Designing a nanobody against ribosomal protein bS6

The target is small ribosomal subunit protein bS6 from Aquificota: MRYYELVFVLKPTLTEEEISSKVESVQSLITSNGGEIYNFEKWGRKELAYPIQNFNSGYYFIINFKTENYELPSKLEYNLRLDEDVIRFLAFKTKPPKKEEVKEETSAEKVEAAE

The starting nanobody, numbered sequentially along its chain, is: EVQLVESGGGLVQPGGSLRLSCAASGRTSSIAKMAWFRQAPGQEREFVAGINIDLAALLYADSVRGRFTNSRDNSKNTLYLQMNSLRAEDTAVYYCAATTSIPSPLRFEVGEMDYWGQGTLVTVSS

Co-folded model of the target and the binder:
């Protein structure tokens, strides 16, 4: 079992419906290929540290997943690289979640603050 | 190897502004993240502001959000921290840090940073 974090950034010109459809597509790619999503964070529209494709902002999303399919991160990156609405992405191996002082999903909202 | 040199610290009154600079030299093309940390006397080093270069992501500690702006001049390999509306609790030694490893892209932890500058003192006092 390995744990991963996917960060991806969508163009700021997408409508809410296009964003939702894209996010669902990414989540389905993970779950259909042996991944289990255990955290999802929607950071909203953020200013970029530098312009990308003449955009100065983008929508940031974080998905934490675990899998026994160790080719899944590469498959995710392959698909995201081909998607013209995705301006940046990175999937990387993480440590398993710590013993939590038990937090449910509410931890995701705190990440939207600064850390 | 990467070397980081901070500058711009000093004494300033509450409500004032300072701009810190961190010049990176050496094998700077391998830097994945850069950040500012600060340490007040008797306290642990704490995250202030950071950048993930590949994701173009800007992150700020809650205590400085809206007052500090992090920016980077890629042509000079220099990280800037514009500090506005300074308060007494901002008094600290400010450190620039960088990492070249493959870390958590949106987390900035002291133990994750490979390179550190010597620090520059900021004193906010009336």
């Amino acid at each position: 079992m390995r744990y991963y974090e996917l960060v991806f950034v969508l163009k700021p010109t997408l409508t809410e419906e296009e964003i939702s459809s894209k996010v669902e597509s990414v989540q389905s790619l993970i779950t259909s290929n042996g991944g289990e999503i255990y955290n999802f964070e929607k950071w909203g529209r953020k200013e970029l540290a530098y312009p990308i494709q003449n955009f100065n902002s983008g929508y940031y999303f974080i998905i934490n997943f675990k899998t026994e399919n160790y080719e899944l991160p590469s498959k995710l990156e392959y698909n995201l690289r081909l998607d013209e609405d995705v301006i940046r992405f990175l999937a990387f191996k993480t440590k398993p979640p710590k013993k939590e002082e038990v937090k449910e999903e509410t931890s995701a909202e705190k990440v939207e603050a600064a850390e | 190897e990467v070397q980081l040199v901070e500058s711009g610290g000093g004494l300033v009154q509450p409500g004032g502004s300072l701009r810190l600079s961190c010049a990176a030299s050496g094998r700077t093309s391998s830097i994945a993240k850069m950040a500012w940390f600060r340490q007040a006397p008797g306290q642990e080093r704490e995250f202030v502001a950071g950048i993930n270069i590949d994701l173009a992501a800007l992150l700020y500690a809650d205590s400085v959000r809206g007052r500090f702006t992090n920016s980077r001049d890629n042509s000079k390999n220099t990280l800037y921290l514009q500090m506005n509306s300074l308060r007494a609790e901002d008094t600290a030694v400010y450190y620039c840090a960088a990492t070249t490893s493959i870390p958590s892209p949106l987390r900035f932890e002291v133990g994750e940073m490979d390179y550190w500058g010597q620090g520059t003192l900021v004193t906010v006092s009336s």

All structures and outcomes here come from computational prediction, and none has been measured.

1. Q: In the binder's CDR2, Asp54 makes a backbone hydrogen bond to target Arg88, and Leu58 packs on target Ala49. How does D54I with L58I compare with the start?

A: It is a better predicted binder and becomes the parent, the design on which further trials build. Ile54 keeps the hydrogen bond, and Ile58 adds target Leu48. Extra nonpolar packing may help, though neither substitution is tested alone.

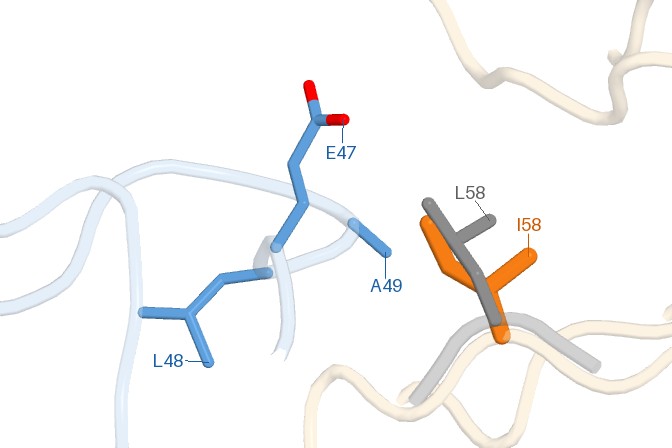
L58I beside target Glu47, Leu48 and Ala49, with the old side chain gray, the new one orange and target residues blue. Only one of the repeated predictions is pictured each time, with dashes for its possible hydrogen bonds; only those that persist from model to model count as bonds in the text.

2. Q: Binder Ala56 packs on target Leu48 and Tyr50, and its backbone hydrogen-bonds to Ala49 and Tyr60. Binder Ile58 touches target Leu48 and Ala49. What do A56D and I58W do?

A: The variant scores far below the parent, with no reliable binding pose. A buried charge at 56 or a bulky ring at 58 could be responsible.

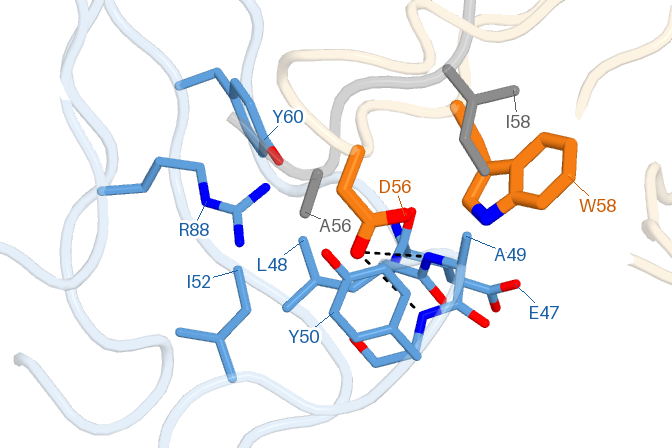
A56D and I58W near target Leu48, Ala49, Tyr50 and Tyr60.

3. Q: Binder Ile51 touches target Ala49, binder Asn52 has no stable contact, and binder Leu55 packs on the target's strand residues Val7, Phe89 and Leu90. How do I51Y, N52T and L55V fare?

A: They rank far lower. Tyr51 still touches Ala49 and Thr52 stays unengaged, but Val55 loses Phe89 and Leu90, although binder Ile54 picks up the latter. Valine may be too short to fill this hydrophobic patch.

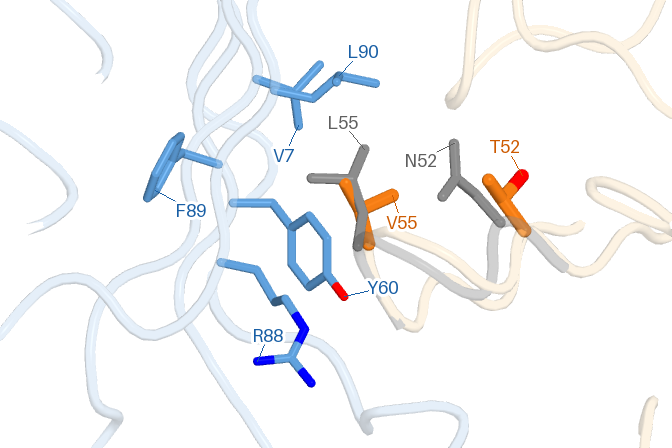
L55V and N52T, shown with target Val7, Phe89 and Leu90.

4. Q: Binder Leu55 sits on that patch, Ala57 rests on target Tyr60, and Ile102 in CDR3 grazes target Phe92. What follows from L55M, A57Y and I102S?

A: The result is a poorer predicted binder. Met55 trades target Leu90 for Arg88, Tyr57 adds target Trp43, and Ser102 makes no lasting contact. Nonpolar packing lost around Leu90 and Phe92 may outweigh the additions.

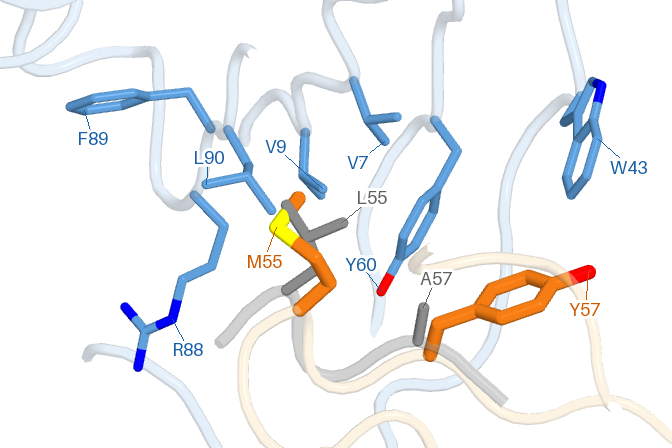
L55M and A57Y among target Val7, Trp43, Tyr60 and Phe89.

5. Q: Binder Pro103 and Ser104 only brush target Phe92. What is the effect of P103I and S104R?

A: The variant ranks about level, and the parent stays. Ile103 has no stable contact, and Arg104 still only brushes Phe92. The binder's framework gains contacts with target Ala49 and Tyr50 while its Leu106 loses target Val7, changes that may cancel.

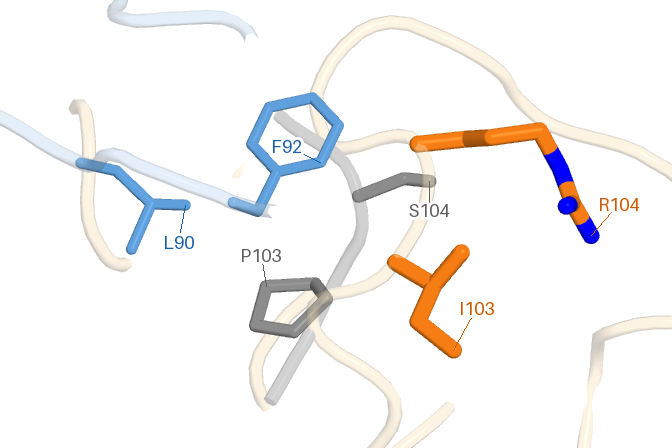
S104R and P103I near target Leu90 and Phe92.

6. Q: Binder Leu55 covers target Val7, Phe89 and Leu90, whereas binder Glu109 has no regular partner. How do L55I and E109T compare?

A: This pair scores above the parent and replaces it. Ile55 keeps those contacts and the backbone hydrogen bond to target Tyr60, while Thr109 stays unengaged. Binder Ile54 gains target Leu90, and binder Pro105 gains target Glu5. Isoleucine's branching may seat the loop better, though E109T could contribute.

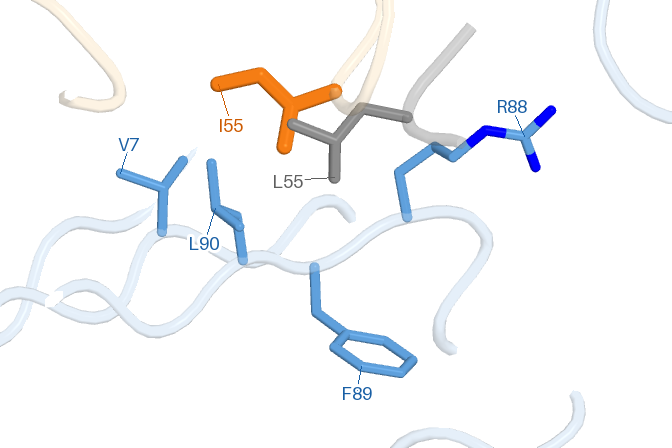
L55I against target Val7, Arg88, Phe89 and Leu90.

7. Q: Binder Ile55 occupies the hydrophobic patch, Ala56 lies against target Leu48 and Tyr50, and binder Leu59 lacks steady contacts. What happens with I55H, A56D and L59E?

A: The design ranks far lower and cannot be placed confidently on the target. Polar groups at 55 and 56 probably shed water without finding compensating partners.

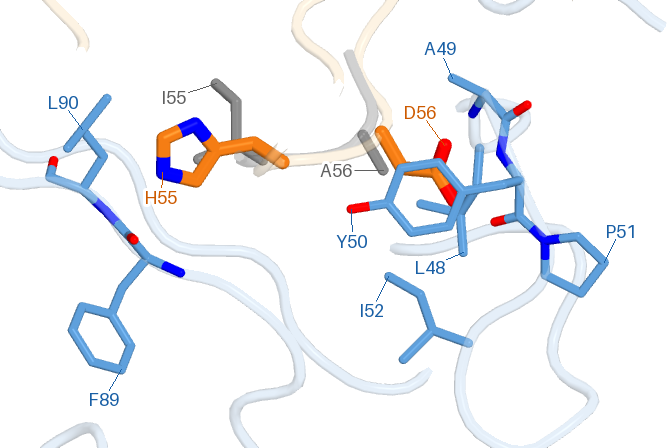
I55H and A56D overlaid on the parent's pose, near target Leu48, Tyr50, Phe89 and Leu90.

8. Q: Binder Ile53 hydrogen-bonds through its backbone to target Tyr50, Ile55 fills the patch, and Ile102 skims target Leu90 and Phe92. Where do I53T, I55V and I102L rank?

A: They fall far below the parent. Thr53 keeps the bond and Leu102 packs on Phe92, but Val55 touches target Val7, Tyr60 and Phe89 without reaching Leu90. This echoes trial 3, again suggesting that valine is too small.

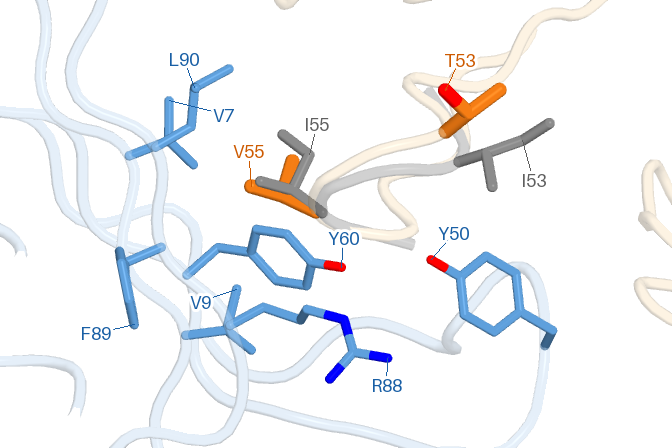
I55V and I53T with target Val7, Tyr50, Phe89 and Leu90.

9. Q: Binder Ala56 nestles against target Leu48 and Tyr50, and binder Ser104 now packs on target Phe92. What comes of A56L and S104Y?

A: This is a far poorer predicted binder. Tyr104 stays on Phe92 and Leu56 adds target Ile52 and Arg88, but binder Ile53 and Ala57 lose their backbone hydrogen bonds to target Tyr50 and Tyr60. The larger side chain at 56 may push CDR2 out of position.

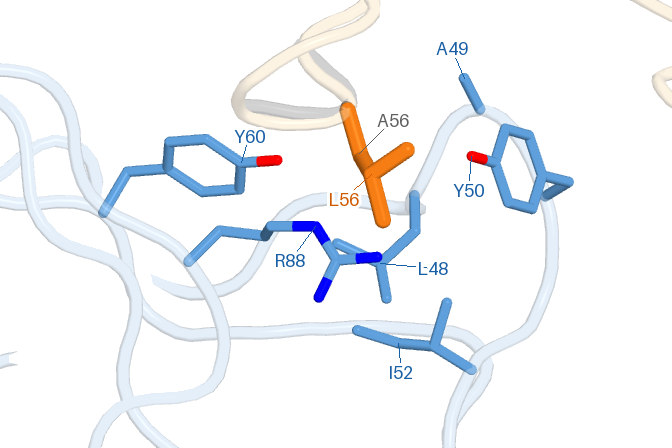
A56L among target Leu48, Tyr50, Ile52 and Arg88.

10. Q: Binder Ile51 packs on target Ala49, and binder Ile102 lightly touches target Leu90 and Phe92. How does I51F with I102D perform?

A: It scores far below the parent. Phe51 keeps Ala49 and Asp102 packs on Phe92, so the contacts explain little. A charge on a nonpolar surface may be costly, or a ring at 51 may distort CDR2.

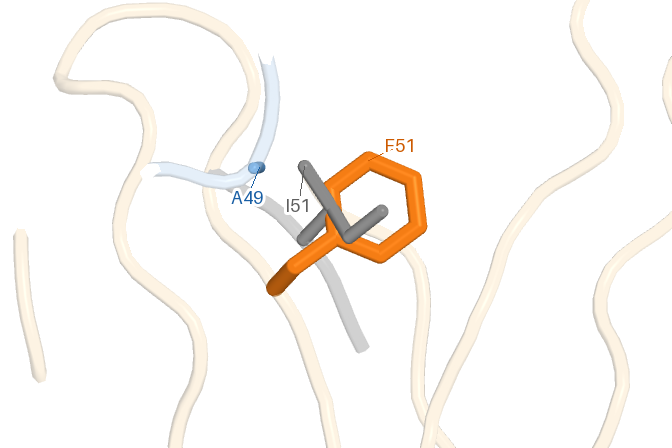
I51F next to target Ala49.

11. Q: Binder Leu59 has no stable contact, Ser104 packs on target Phe92, and binder Arg107 grazes target Glu5. What do L59H, S104G and R107A bring?

A: The variant ranks higher and becomes the parent. His59 and Ala107 have no steady contacts and Gly104 only brushes Phe92, but the pose shifts. Binder Ile102 settles on target Leu90 and Phe92, and framework Arg72 forms a backbone hydrogen bond with target Ala49. Binder Pro105 leaves target Glu5, Val7 and Leu90. Smaller side chains may let CDR3 reseat, though no substitution is isolated.

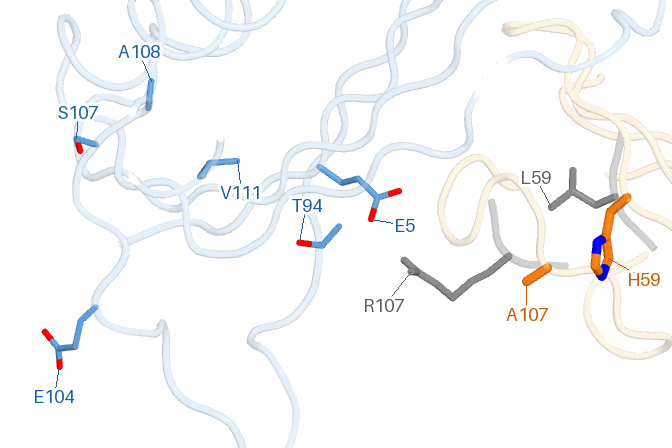
L59H and R107A, shown with target Glu5 and Thr94.

12. Q: Binder Ile55 now packs on target Val7, Tyr60, Phe89 and Leu90, and binder Ala56 on target Leu48 and Tyr50. What results from I55L and A56V?

A: The pair ranks far lower, without a dependable pose. Leucine at 55 docks in earlier designs, so crowding by Val56 is the likelier cause.

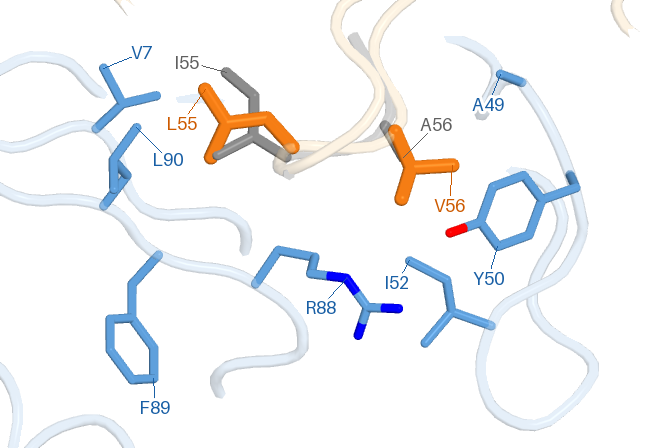
A56V and I55L near target Val7, Ala49, Tyr50 and Phe89.

13. Q: Binder Ile54 packs on target Leu90, and binder Gly104 skims target Phe92. How do I54V and G104S fare?

A: They give a far poorer predicted binder. Both positions keep their contacts and binder His59 gains target Trp43, but binder Ile102 loses Phe92. Serine may undo the CDR3 arrangement of trial 11, although these small contact changes hardly explain so large a drop.

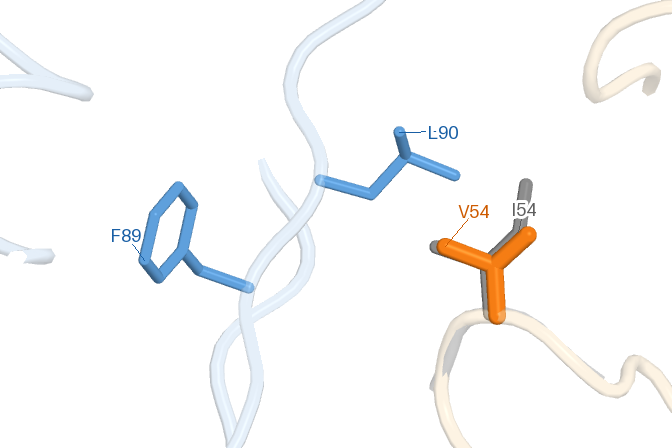
I54V beside target Phe89 and Leu90.

14. Q: Binder Ile55 covers the patch, while Ala57 packs on target Tyr60 and hydrogen-bonds to it through the backbone. What do I55L and A57V do?

A: The design scores far below the parent. Val57 keeps its contacts, but Leu55 stops packing on Tyr60. Binder Ile54 loses target Leu90, which binder Pro105 gains, and binder Ile102 loses target Phe92. Either change of shape could loosen the fit.

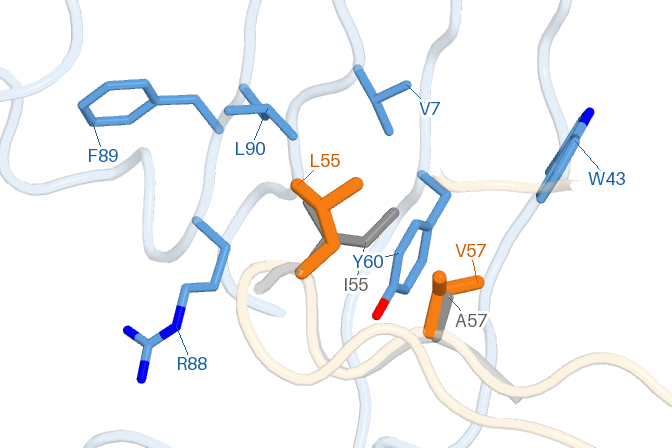
I55L and A57V among target Val7, Trp43, Tyr60 and Leu90.

15. Q: Binder Ile55 sits on the patch, and binder Leu106 touches target Trp43. Where does I55T with L106F land?

A: It ranks far lower. Thr55 packs only on target Val7, while Phe106 adds target Lys46 and Tyr60. The pose shifts, giving CDR3 new contacts but breaking the framework's with target Ala49 and Tyr50. Threonine is probably too small and polar for the patch.

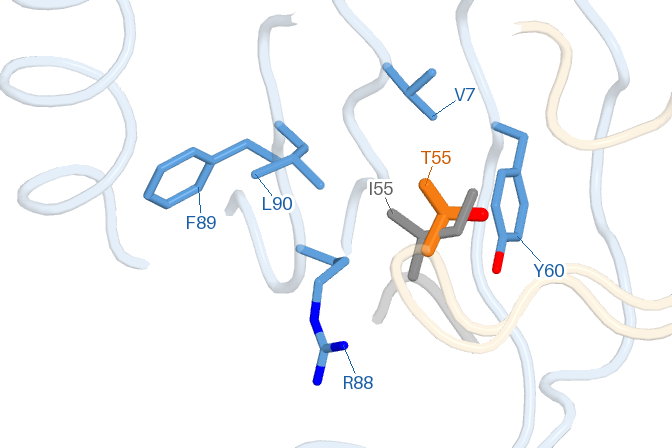
I55T facing target Val7, Tyr60, Phe89 and Leu90.

16. Q: Binder Ala56 lies between target Leu48 and Tyr50, and binder Ile58 runs along target Glu47, Leu48 and Ala49. What follows from A56F and I58H?

A: The variant scores far below the parent, and its placement is uncertain. Every replacement of Ala56 accompanies a large drop, suggesting little spare room, though His58 may also hurt.

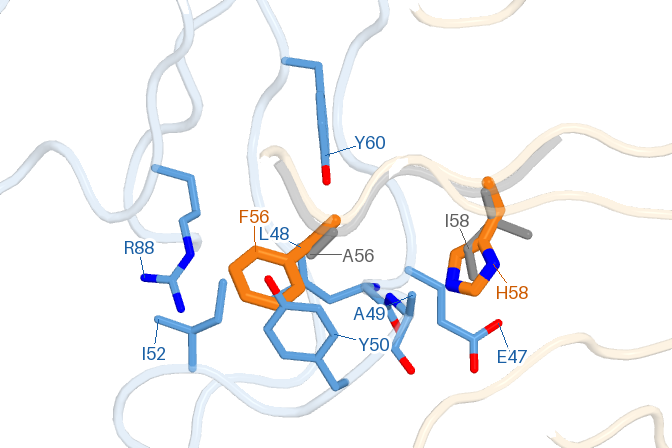
A56F and I58H overlaid on the parent's pose, by target Glu47, Leu48, Ala49 and Tyr50.

17. Q: Binder Ile55 fills the patch, and binder Gly104 just touches target Phe92. How do I55Y and G104R compare?

A: They make a far poorer predicted binder with no trustworthy pose. Arg104 is tolerated in trial 5, albeit in an earlier parent, so tyrosine's bulk at 55 is the stronger suspect.

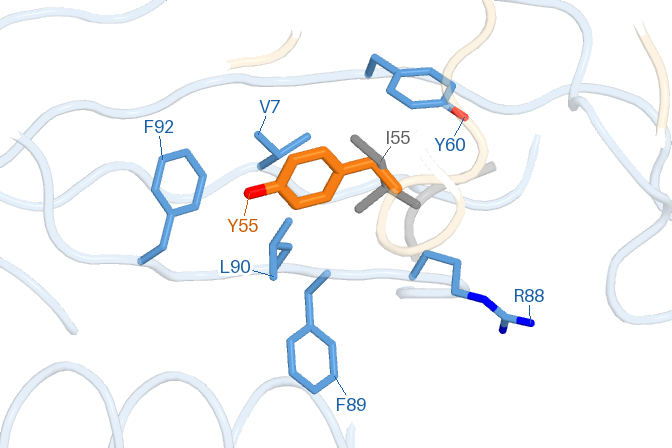
I55Y overlaid on the parent's pose, near target Val7, Tyr60, Phe89 and Leu90.

The best design comes from trial 11 and carries D54I, L55I, L58I, L59H, S104G, R107A and E109T. It ranks far higher than the start, with a confidently predicted interface.

Its sequence is: EVQLVESGGGLVQPGGSLRLSCAASGRTSSIAKMAWFRQAPGQEREFVAGINIIIAAIHYADSVRGRFTNSRDNSKNTLYLQMNSLRAEDTAVYYCAATTSIPGPLAFTVGEMDYWGQGTLVTVSS

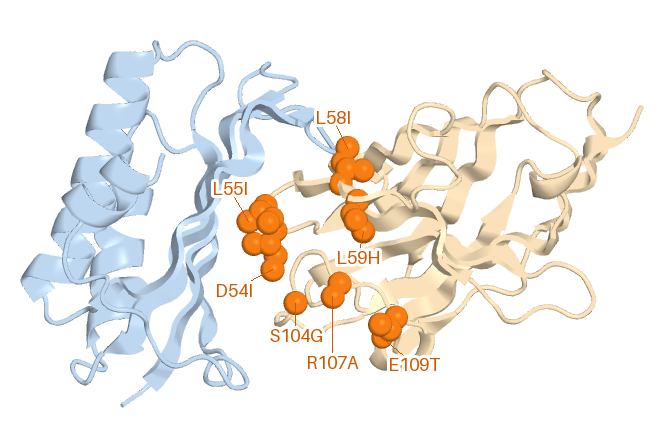
The final complex, with the target pale blue, the binder pale orange and side chains that differ from the start as orange spheres.

The predictions favor a binder whose CDR2 fits this target closely: isoleucine at 55 on target Val7, Tyr60, Phe89 and Leu90, isoleucine at 54 on Leu90, and isoleucine at 58 along target residues 47 to 49. Small alanines at binder positions 56 and 57 appear to preserve backbone hydrogen bonds to target Ala49 and Tyr60. In CDR3, they favor nonpolar Ile102 and Pro105 on target Phe92, Leu106 on target Trp43, and possibly glycine at 104.

Since substitutions always come in groups, individual preferences remain inferences. The predictions argue against anything larger than alanine at binder position 56, shorter, polar or aromatic side chains at 55, rings at 51 or 58, and polar residues at 102.